The target is a DNA-binding transcriptional regulator of the FrmR family from Syntrophomonadaceae.

Target sequence: MDEVRQRLLTRLRKIEGQVRGVQRMVEAGDDCGEILNQIAAIKSALSSVGLLIFENHAYECICRAIEEENKEAGLKEVVKVLEKLMRHEIYVIKEEI

Starting antibody Fv, with the heavy and light chains each numbered sequentially: VH: EVQLVESGGGLIQPGGSLRLSCVVSGFTISDYYMSWIRQAPGKGLEWVSVIYLGGGTAYADSVKGRFTISRDSSQNTLYLQMNSLRAEDTAVYYCARTYFEEYAWGQGTLVTVSS VL: DIQMTQSPSPLSASVGDRVTITCQASQDIYNILNWYQQKPGKAPKLLIHDATRLAAGVPSRFSGSGSGTDFTFTISSLQPEDIATYYCQQDYSFPLTFGGGTKVEIK

This is the structural model for those sequences.
């Protein structure tokens, strides 16, 4: 649990560094195409963090379902969290253009 | 298990061009940030270029306009096209996965730029 | 760009000595710092990531500490096989930048 939280914080801090890099590019008047490439990289990195959060939640739900002998409730909860992830963020990955 | 194998290094004259390849296994190359990192003989390490998950790229100032990083996801291969080579580009070039804490390095390929 | 200043360079020590290498970042990088070992003719080997976390299979005599701008790498008891050059590297933002290296030699 503490290990997972530290992984998430470290990954988010690296993404913060990329965002601050974009700030410096904007301040310097860097090429628009280069700035957009960095934005795309940041979006992909955030999606990876979202997947890590989902995986850890799914693991916890499965463990609880085994202990409580209610695999249907555990599966439903995992699907519900996956739907939230897909609704809010994953469409960026599927966008064409 | 994760493996990265560089190839394409060699001896080239100043102004010449060379293309490095890095074949990876154990992971899908387009799921990670991939970098080229180089080391001049007897010197320290210098990051050269990165390609991001979405295909965006960034370069060190010393190579901008001369080097191009790319990948072929169907062959799980990373490339570095090096044009207008200079003596100071002489180095061992490493292919590396440089994504969060999931680092992995290849063994390197030597590029020598000399008359 | 974030400059990484590494000291000492070089460093001479005896087998069994406690070895300490420092690395200073030109700006706050939280704990987003790696330490590498490189032996002649070999690729760098990741020893420590996130300033303090040992990579898999790395002996416990290696350790790292620090956050923000000041970082320390320690070998608690130098072994003959630890003769190498050690690099710090910030992983907070591109361009990724490395310290100048510390060559550890036997006295």
């Amino acid at each position: 649990m503490d290990e997972v939280r530290q992984r998430l914080l470290t990954r988010l801090r690296k993404i913060e560094g990329q965002v601050r890099g974009v700030q410096r590019m904007v301040e310097a008047g860097d090429d628009c195409g280069e700035i957009l490439n960095q934005i795309a990289a940041i979006k992909s990195a955030l999606s990876s963090v979202g997947l890590l959060i989902f995986e850890n939640h799914a693991y916890e739900c499965i463990c609880r379902a085994i202990e409580e002998e209610n695999k249907e409730a555990g599966l439903k909860e995992v699907v519900k969290v996956l739907e939230k992830l897909m609704r809010h963020e994953i469409y960026v990955i599927k966008e064409e253009i | 298990e994760v493996q990265l194998v560089e190839s394409g290094g060699g001896l080239i004259q100043p102004g010449g061009s060379l293309r490095l390849s890095c074949v990876v296994s154990g992971f899908t190359i387009s799921d990670y940030y991939m970098s080229w990192i180089r080391q001049a003989p007897g010197k320290g390490l210098e990051w050269v270029s990165v390609i991001y998950l979405g295909g965006g790229t960034a370069y060190a100032d010393s190579v901008k306009g001369r080097f191009t990083i790319s990948r072929d996801s169907s062959q799980n291969t990373l490339y570095l096209q090096m044009n207008s080579l200079r003596a100071e580009d002489t180095a061992v070039y490493y292919c590396a996965r440089t994504y969060f804490e999931e680092y992995a390095w290849g063994q390197g390929t030597l590029v020598t730029v000399s008359s | 760009d974030i400059q990484m200043t590494q000291s000492p360079s070089p460093l001479s020590a005896s087998v069994g000595d406690r070895v300490t290498i420092t690395c200073q970042a030109s700006q706050d990088i939280y704990n987003i710092l790696n330490w590498y070992q490189q032996k002649p003719g070999k690729a760098p080997k990741l020893l420590i990531h996130d300033a303090t976390r040992l990579a898999a299979g790395v002996p416990s005599r290696f350790s790292g500490s620090g956050s923000g701008t000041d970082f320390t790498f320690t070998i608690s008891s130098l072994q003959p096989e630890d003769i190498a050059t050690y690099y710090c590297q910030q992983d907070y933002s591109f361009p990724l930048t490395f310290g100048g290296g510390t060559k550890v030699e036997i006295k």

Every structure and binding outcome here comes from prediction, with no experimental measurement behind it.

The first design combines heavy G56P, heavy F100D and light Y30R. Heavy G56 grazes target N37, heavy F100 rests against target R11 and S48, and light Y30 lies along target R13 and hydrogen-bonds to E16. Predicted binding is stronger, and this design becomes the template, the base for further edits. Heavy P56 covers target N37, A40 and A41, heavy D100 forms salt bridges with target R7 and R11, and light R30 pairs with target E16, though near the like-charged R20. Better charge matching and added packing may both contribute.

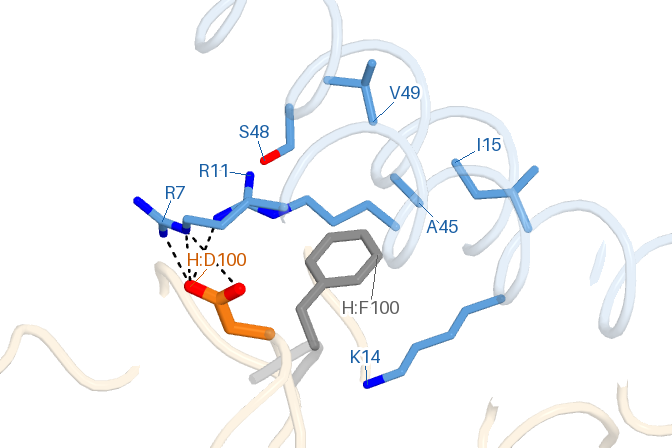
Heavy F100D beside target R7, R11 and K14, with the old side chain gray, the new one orange and target residues blue. Here and below, any dashes link polar atoms that lie close in one sampled model; a bond that most other predictions lack is treated as absent in the text.

Heavy Y52K replaces a CDR-H2 ring that sits against target Q38 and A41. The design is predicted to bind much more weakly. No reliable complex emerges, so new contacts cannot be read. A flexible, charged lysine is probably a poor substitute for a broad ring on this uncharged patch.

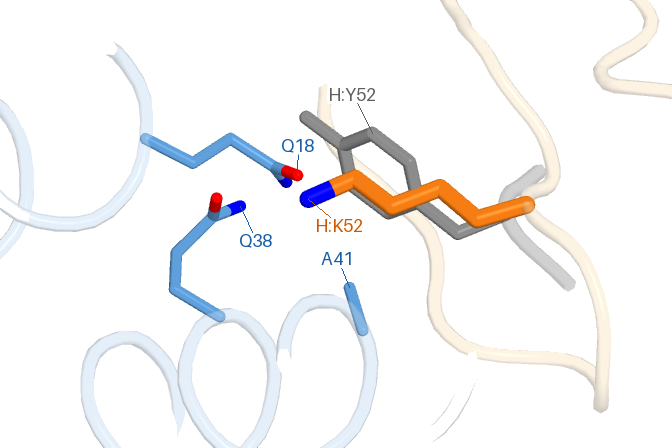
Heavy Y52K overlaid on the template's pose, with target Q18, Q38 and A41.

Heavy Y99D changes a CDR-H3 tyrosine that leans on target R11. Predicted binding is weaker. The aspartate forms a salt bridge with R11, but heavy Y33, Y52 and L53 lose contacts with target Q18, Q38 and S44, respectively. The new charge pair apparently fails to repay the packing lost.

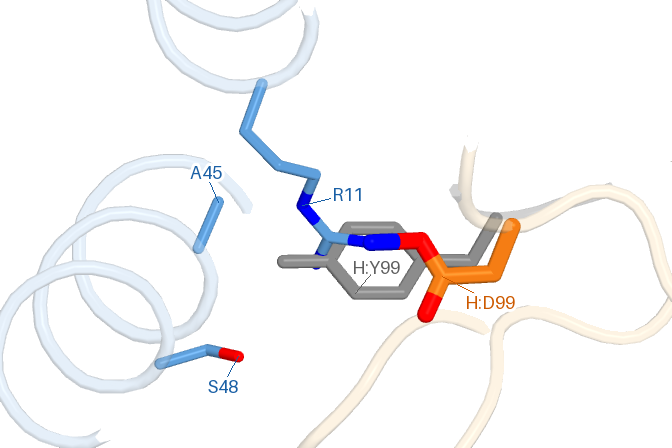
Heavy Y99D with target R11, A45 and S48.

Light N31H, Y92W and F94Y come together. In the template, light N31 hydrogen-bonds to target R13, light Y92 spans target R13, E16, G17 and R20 with a hydrogen bond to E16, and light F94 brushes target R24. This combination is predicted to bind more weakly. Light H31 and Y94 find no lasting partner, while W92 touches only target E16 and G17. The lost hydrogen bonds are a plausible cause.

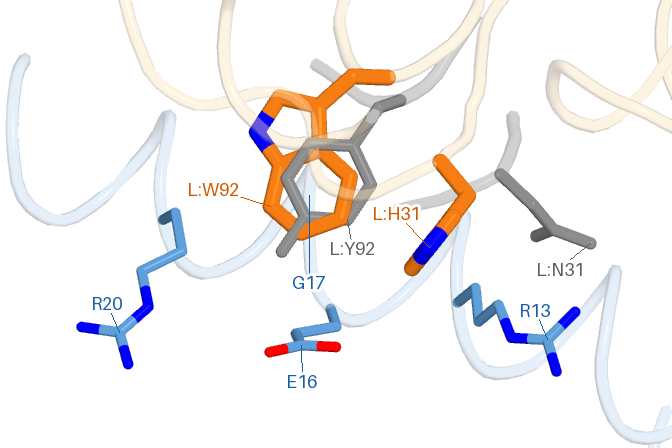
Light Y92W and N31H with target R13, E16, G17 and R20.

Heavy Y33R alters the CDR-H1 residue that hydrogen-bonds to target Q18. Predicted binding is far weaker, and the antibody cannot be placed with confidence. Arginine can also donate hydrogen bonds, but it lacks the ring's shape and may bring positive charge too close to target K14.

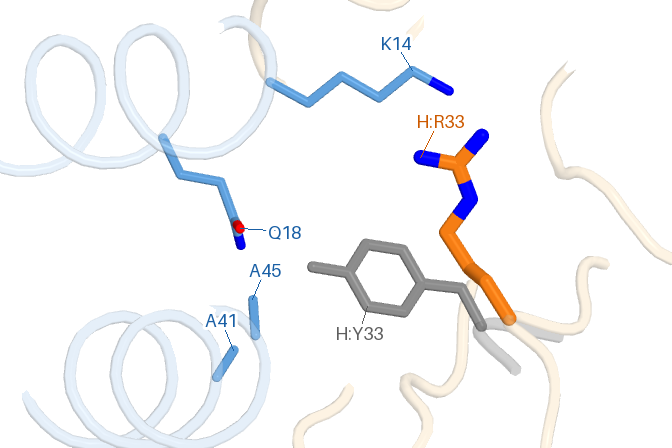
Heavy Y33R overlaid on the template's pose, with target K14, Q18 and A41.

The next design carries heavy Y33L, heavy T57E and light R53K. Besides the bond from heavy Y33 to target Q18, only faint contacts are involved: heavy T57 with target N37, and light R53 with target Q6. It is predicted to bind much more weakly, with no dependable pose. Losing the tyrosine is a reasonable suspect, given the result for heavy Y33R, though the other edits may contribute.

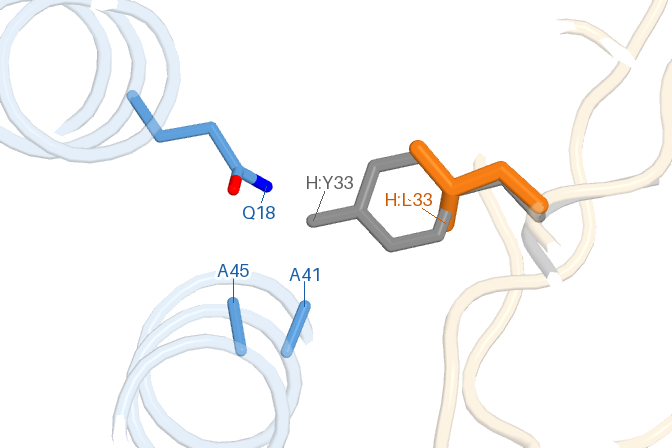
Heavy Y33L overlaid on the template's pose, with target Q18, A41 and A45.

Heavy D100F restores the starting residue, removing the aspartate that bridges to target R7 and R11. Predicted binding is weaker. The ring settles against target R11, K14 and A45, the backbone hydrogen bond to K14 survives, and heavy E101 and E102 take up pairing with R11. Because this edit stands alone, it supports a preference for aspartate over phenylalanine here, probably owing to the neighboring arginines.

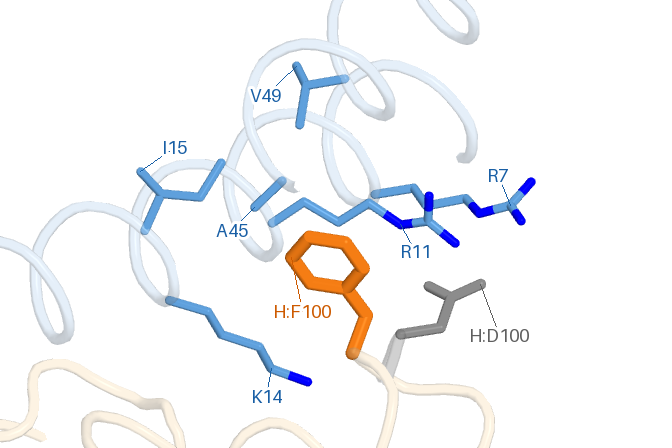
Heavy D100F with target R7, R11, K14 and A45.

Heavy Y52R, L53F and G54T rewrite a stretch of CDR-H2, where Y52 meets target Q38 and A41, L53 rests on target S44, and G54 skims that same serine. Binding is predicted to be far weaker, and the arrangement of the complex is uncertain. Heavy 52 again trades its ring for a positive charge, and the added bulk beside it may crowd the helix.

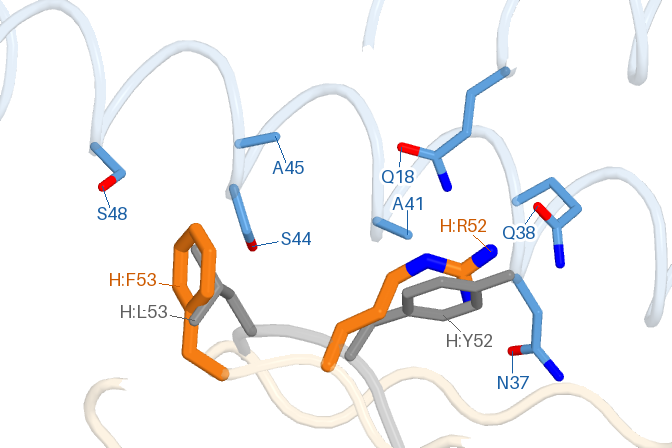
Heavy L53F and Y52R overlaid on the template's pose, with target Q38, A41 and S44.

Another design joins heavy D100W and Y103W with light Y92N. Heavy D100 pairs with target R7 and R11, heavy Y103 just reaches target K14, and light Y92 covers the helix around target E16. The result is much weaker predicted binding, without a trustworthy structure. Removing both the acid and the light-chain ring probably undermines separate parts of the interface.

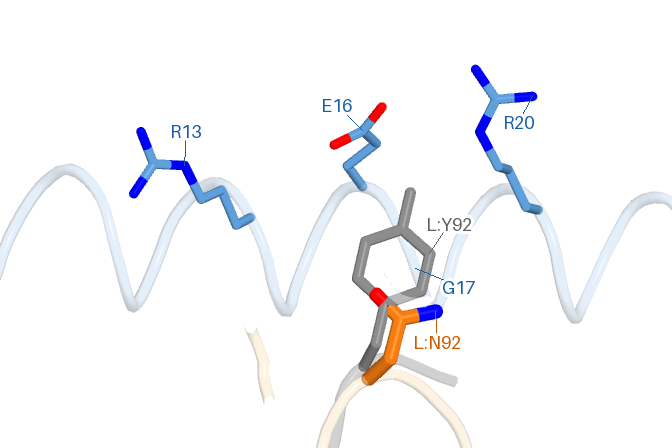
Light Y92N overlaid on the template's pose, with target R13, E16, G17 and R20.

Heavy Y33G, heavy L53N and light Y92R replace residues that contact target Q18, S44 and the E16 region, respectively. This design is predicted to bind far more weakly, and its pose is unresolved. Glycine leaves nothing to reach Q18, while the new arginine could be repelled by target R13 and R20. The individual costs cannot be separated.

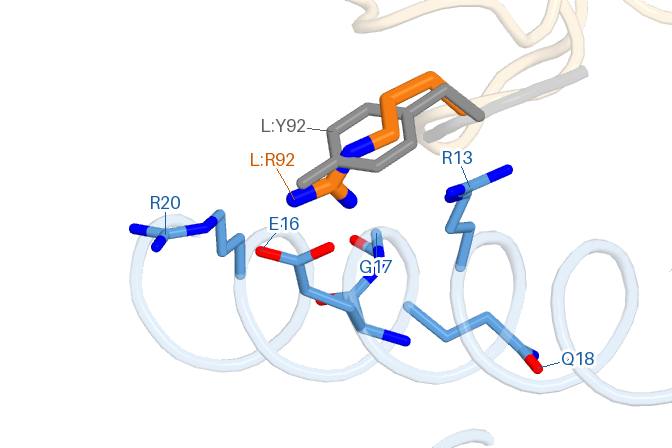
Light Y92R overlaid on the template's pose, with target R13, E16, G17 and R20.

Heavy D100S accompanies light R30D and D50N. Heavy D100 bridges to target R7 and R11, light R30 bridges to target E16, and light D50 hydrogen-bonds to target T10. Predicted binding is weaker. Heavy S100 makes only glancing contacts. Light D30 pairs with target R13 but sits near the like-charged E16, which light Y92 no longer touches. Since light N50 keeps the bond to T10, the disturbed charge pairs are the likelier explanation.

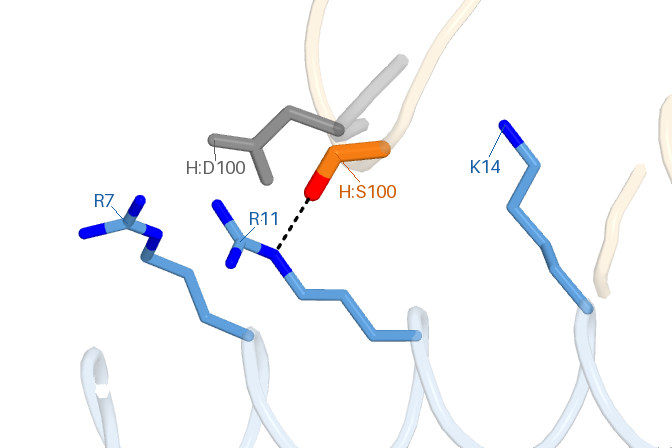
Heavy D100S with target R7, R11 and K14.

Heavy Y52D and L53R, with light D50Q, change the residues facing target Q38 and A41, S44, and T10, respectively. The antibody is now predicted to bind much more weakly and has no well-defined placement. Charged side chains probably suit the neutral surface under CDR-H2 poorly, although the longer glutamine could also matter.

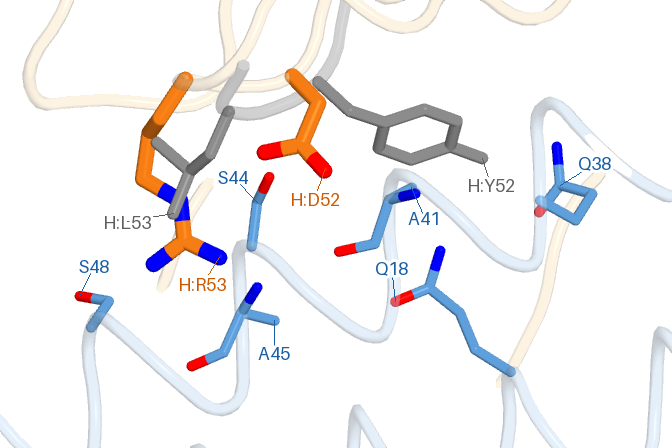
Heavy Y52D and L53R overlaid on the template's pose, with target Q38, A41 and S44.

Heavy P56L and Y103T are combined with light Y92R. Heavy P56 fits against target N37, A40 and A41, heavy Y103 is marginally in touch with target K14, and light Y92 lies between target R13 and R20. Predicted binding is far weaker, with no credible complex to inspect. Arginine at light 92 is again a suspect, but losing the proline could also reshape CDR-H2.

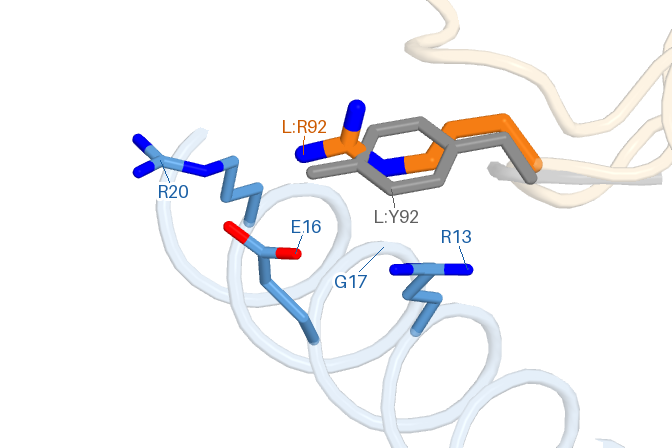
Light Y92R overlaid on the template's pose, with target R13, E16, G17 and R20.

Light I32F swaps a CDR-L1 side chain nestled among target T10, R13 and K14. On its own, this edit makes predicted binding much weaker and leaves the pose in doubt. The space that fits a branched isoleucine probably cannot accept a larger, rigid ring.

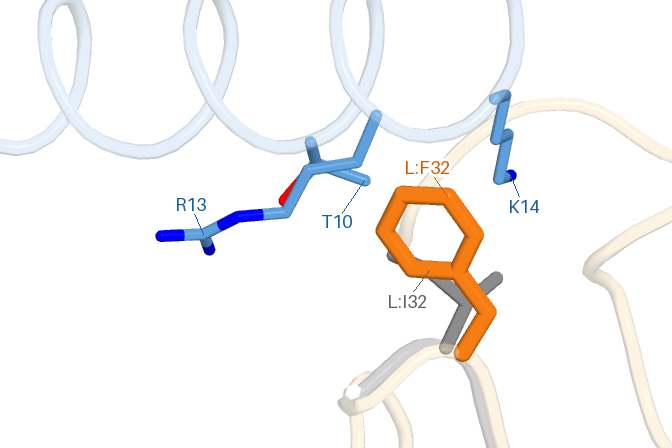
Light I32F overlaid on the template's pose, with target T10, R13 and K14.

Heavy A58L lengthens a CDR-H2 side chain that scarcely reaches target Q38. The design is predicted to bind more tightly and becomes the template. Leucine lies against target N37, Q38 and A41, probably filling space that alanine leaves open. Nearby contacts shift as well: heavy Y52 takes over the hydrogen bond to target Q18 from heavy Y33, and replaces heavy L53 against target S44.

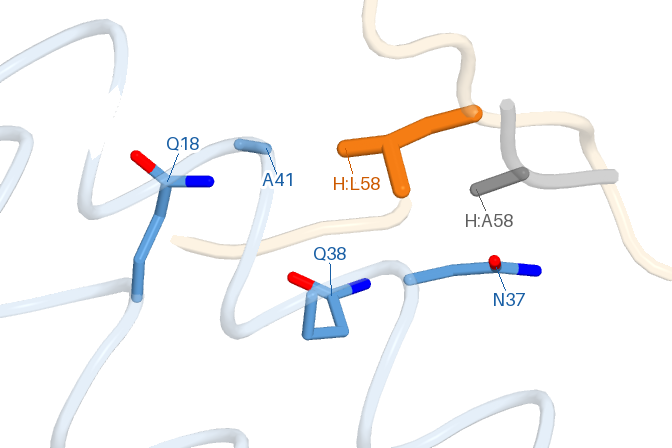
Heavy A58L with target Q18, N37, Q38 and A41.

Heavy Y52W, P56W and E101W introduce tryptophans. Y52 now bonds to target Q18 and shares target A41 and S44 with P56, while E101 pairs with target R7 near the like-charged E3. Predicted binding is much weaker, and no convincing pose is found. Such large rings may overfill the CDR-H2 contact, and heavy 101 also gives up its charge.

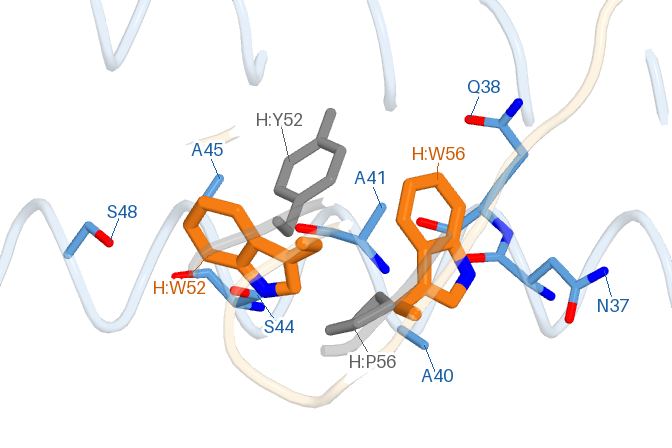
Heavy Y52W and P56W overlaid on the template's pose, with target A40, A41 and S44.

Heavy S30D, heavy E101D and light S93D each install an aspartate. Heavy S30 has no persistent target contact, heavy E101 bridges to target R7, and light S93 hydrogen-bonds to target R24. Stronger predicted binding makes this design the template. Heavy D30 stays clear of the target and heavy D101 keeps the same partners, while light D93 forms a salt bridge with target R24 and rests against G17. That bridge is the most visible explanation, though it is not tested alone.

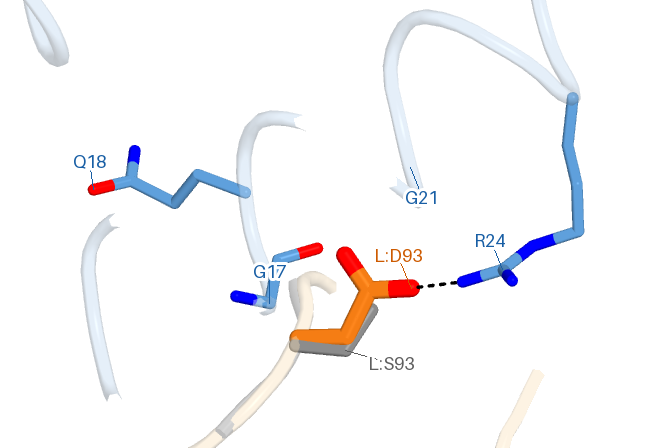
Light S93D with target G17, G21 and R24.

Heavy Y99H is tried with light I32L and D93S. Heavy Y99 hydrogen-bonds to target R11, light I32 contacts target T10, R13 and K14, and light D93 pairs with target R24. The design is predicted to bind more weakly. Histidine preserves the bond to R11, but leucine loses touch with T10, and serine offers R24 only a neutral hydrogen bond. Either light-chain edit could account for the decline.

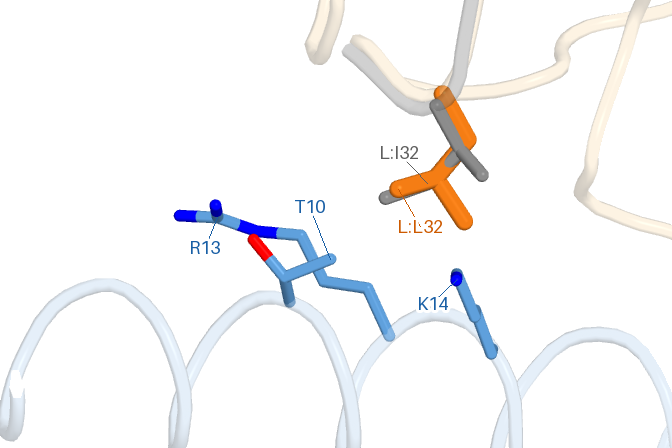
Light I32L with target T10, R13 and K14.

The best design overall carries heavy S30D, G56P, A58L, F100D and E101D, with light Y30R and S93D. It is predicted to bind much more tightly than the starting antibody, and its modelled interface is moderately confident.

Final sequence: VH: EVQLVESGGGLIQPGGSLRLSCVVSGFTIDDYYMSWIRQAPGKGLEWVSVIYLGGPTLYADSVKGRFTISRDSSQNTLYLQMNSLRAEDTAVYYCARTYDDEYAWGQGTLVTVSS VL: DIQMTQSPSPLSASVGDRVTITCQASQDIRNILNWYQQKPGKAPKLLIHDATRLAAGVPSRFSGSGSGTDFTFTISSLQPEDIATYYCQQDYDFPLTFGGGTKVEIK

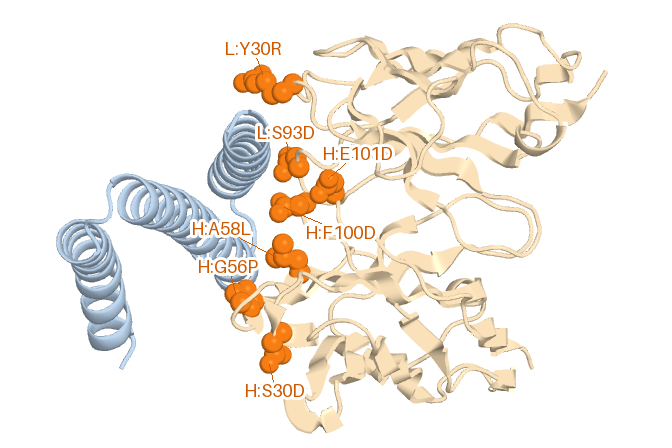
The final complex, with the target pale blue, the binder pale orange and side chains that differ from the start as orange spheres.

Against this target's helices, the predictions favor well-placed acids facing the basic residues: heavy D100 and D101 at target R7 and R11, light D91 at K14, and light D93 at R24. Of these, only heavy D100 is supported by a lone edit. The target's acidic E16 is met by an arginine at light 30 and a tyrosine at light 92, whose replacements all occur in combinations with weaker predicted binding.

The neutral patch from target N37 to S44 favors close, uncharged packing from heavy Y52, P56 and L58. Heavy Y33 and Y99 are best left as tyrosines, and light 32 favors isoleucine between target T10, R13 and K14. The predictions argue against positive charge at heavy 33 or 52, a bulky ring at light 32, and trading an established packing contact for an extra salt bridge at heavy 99.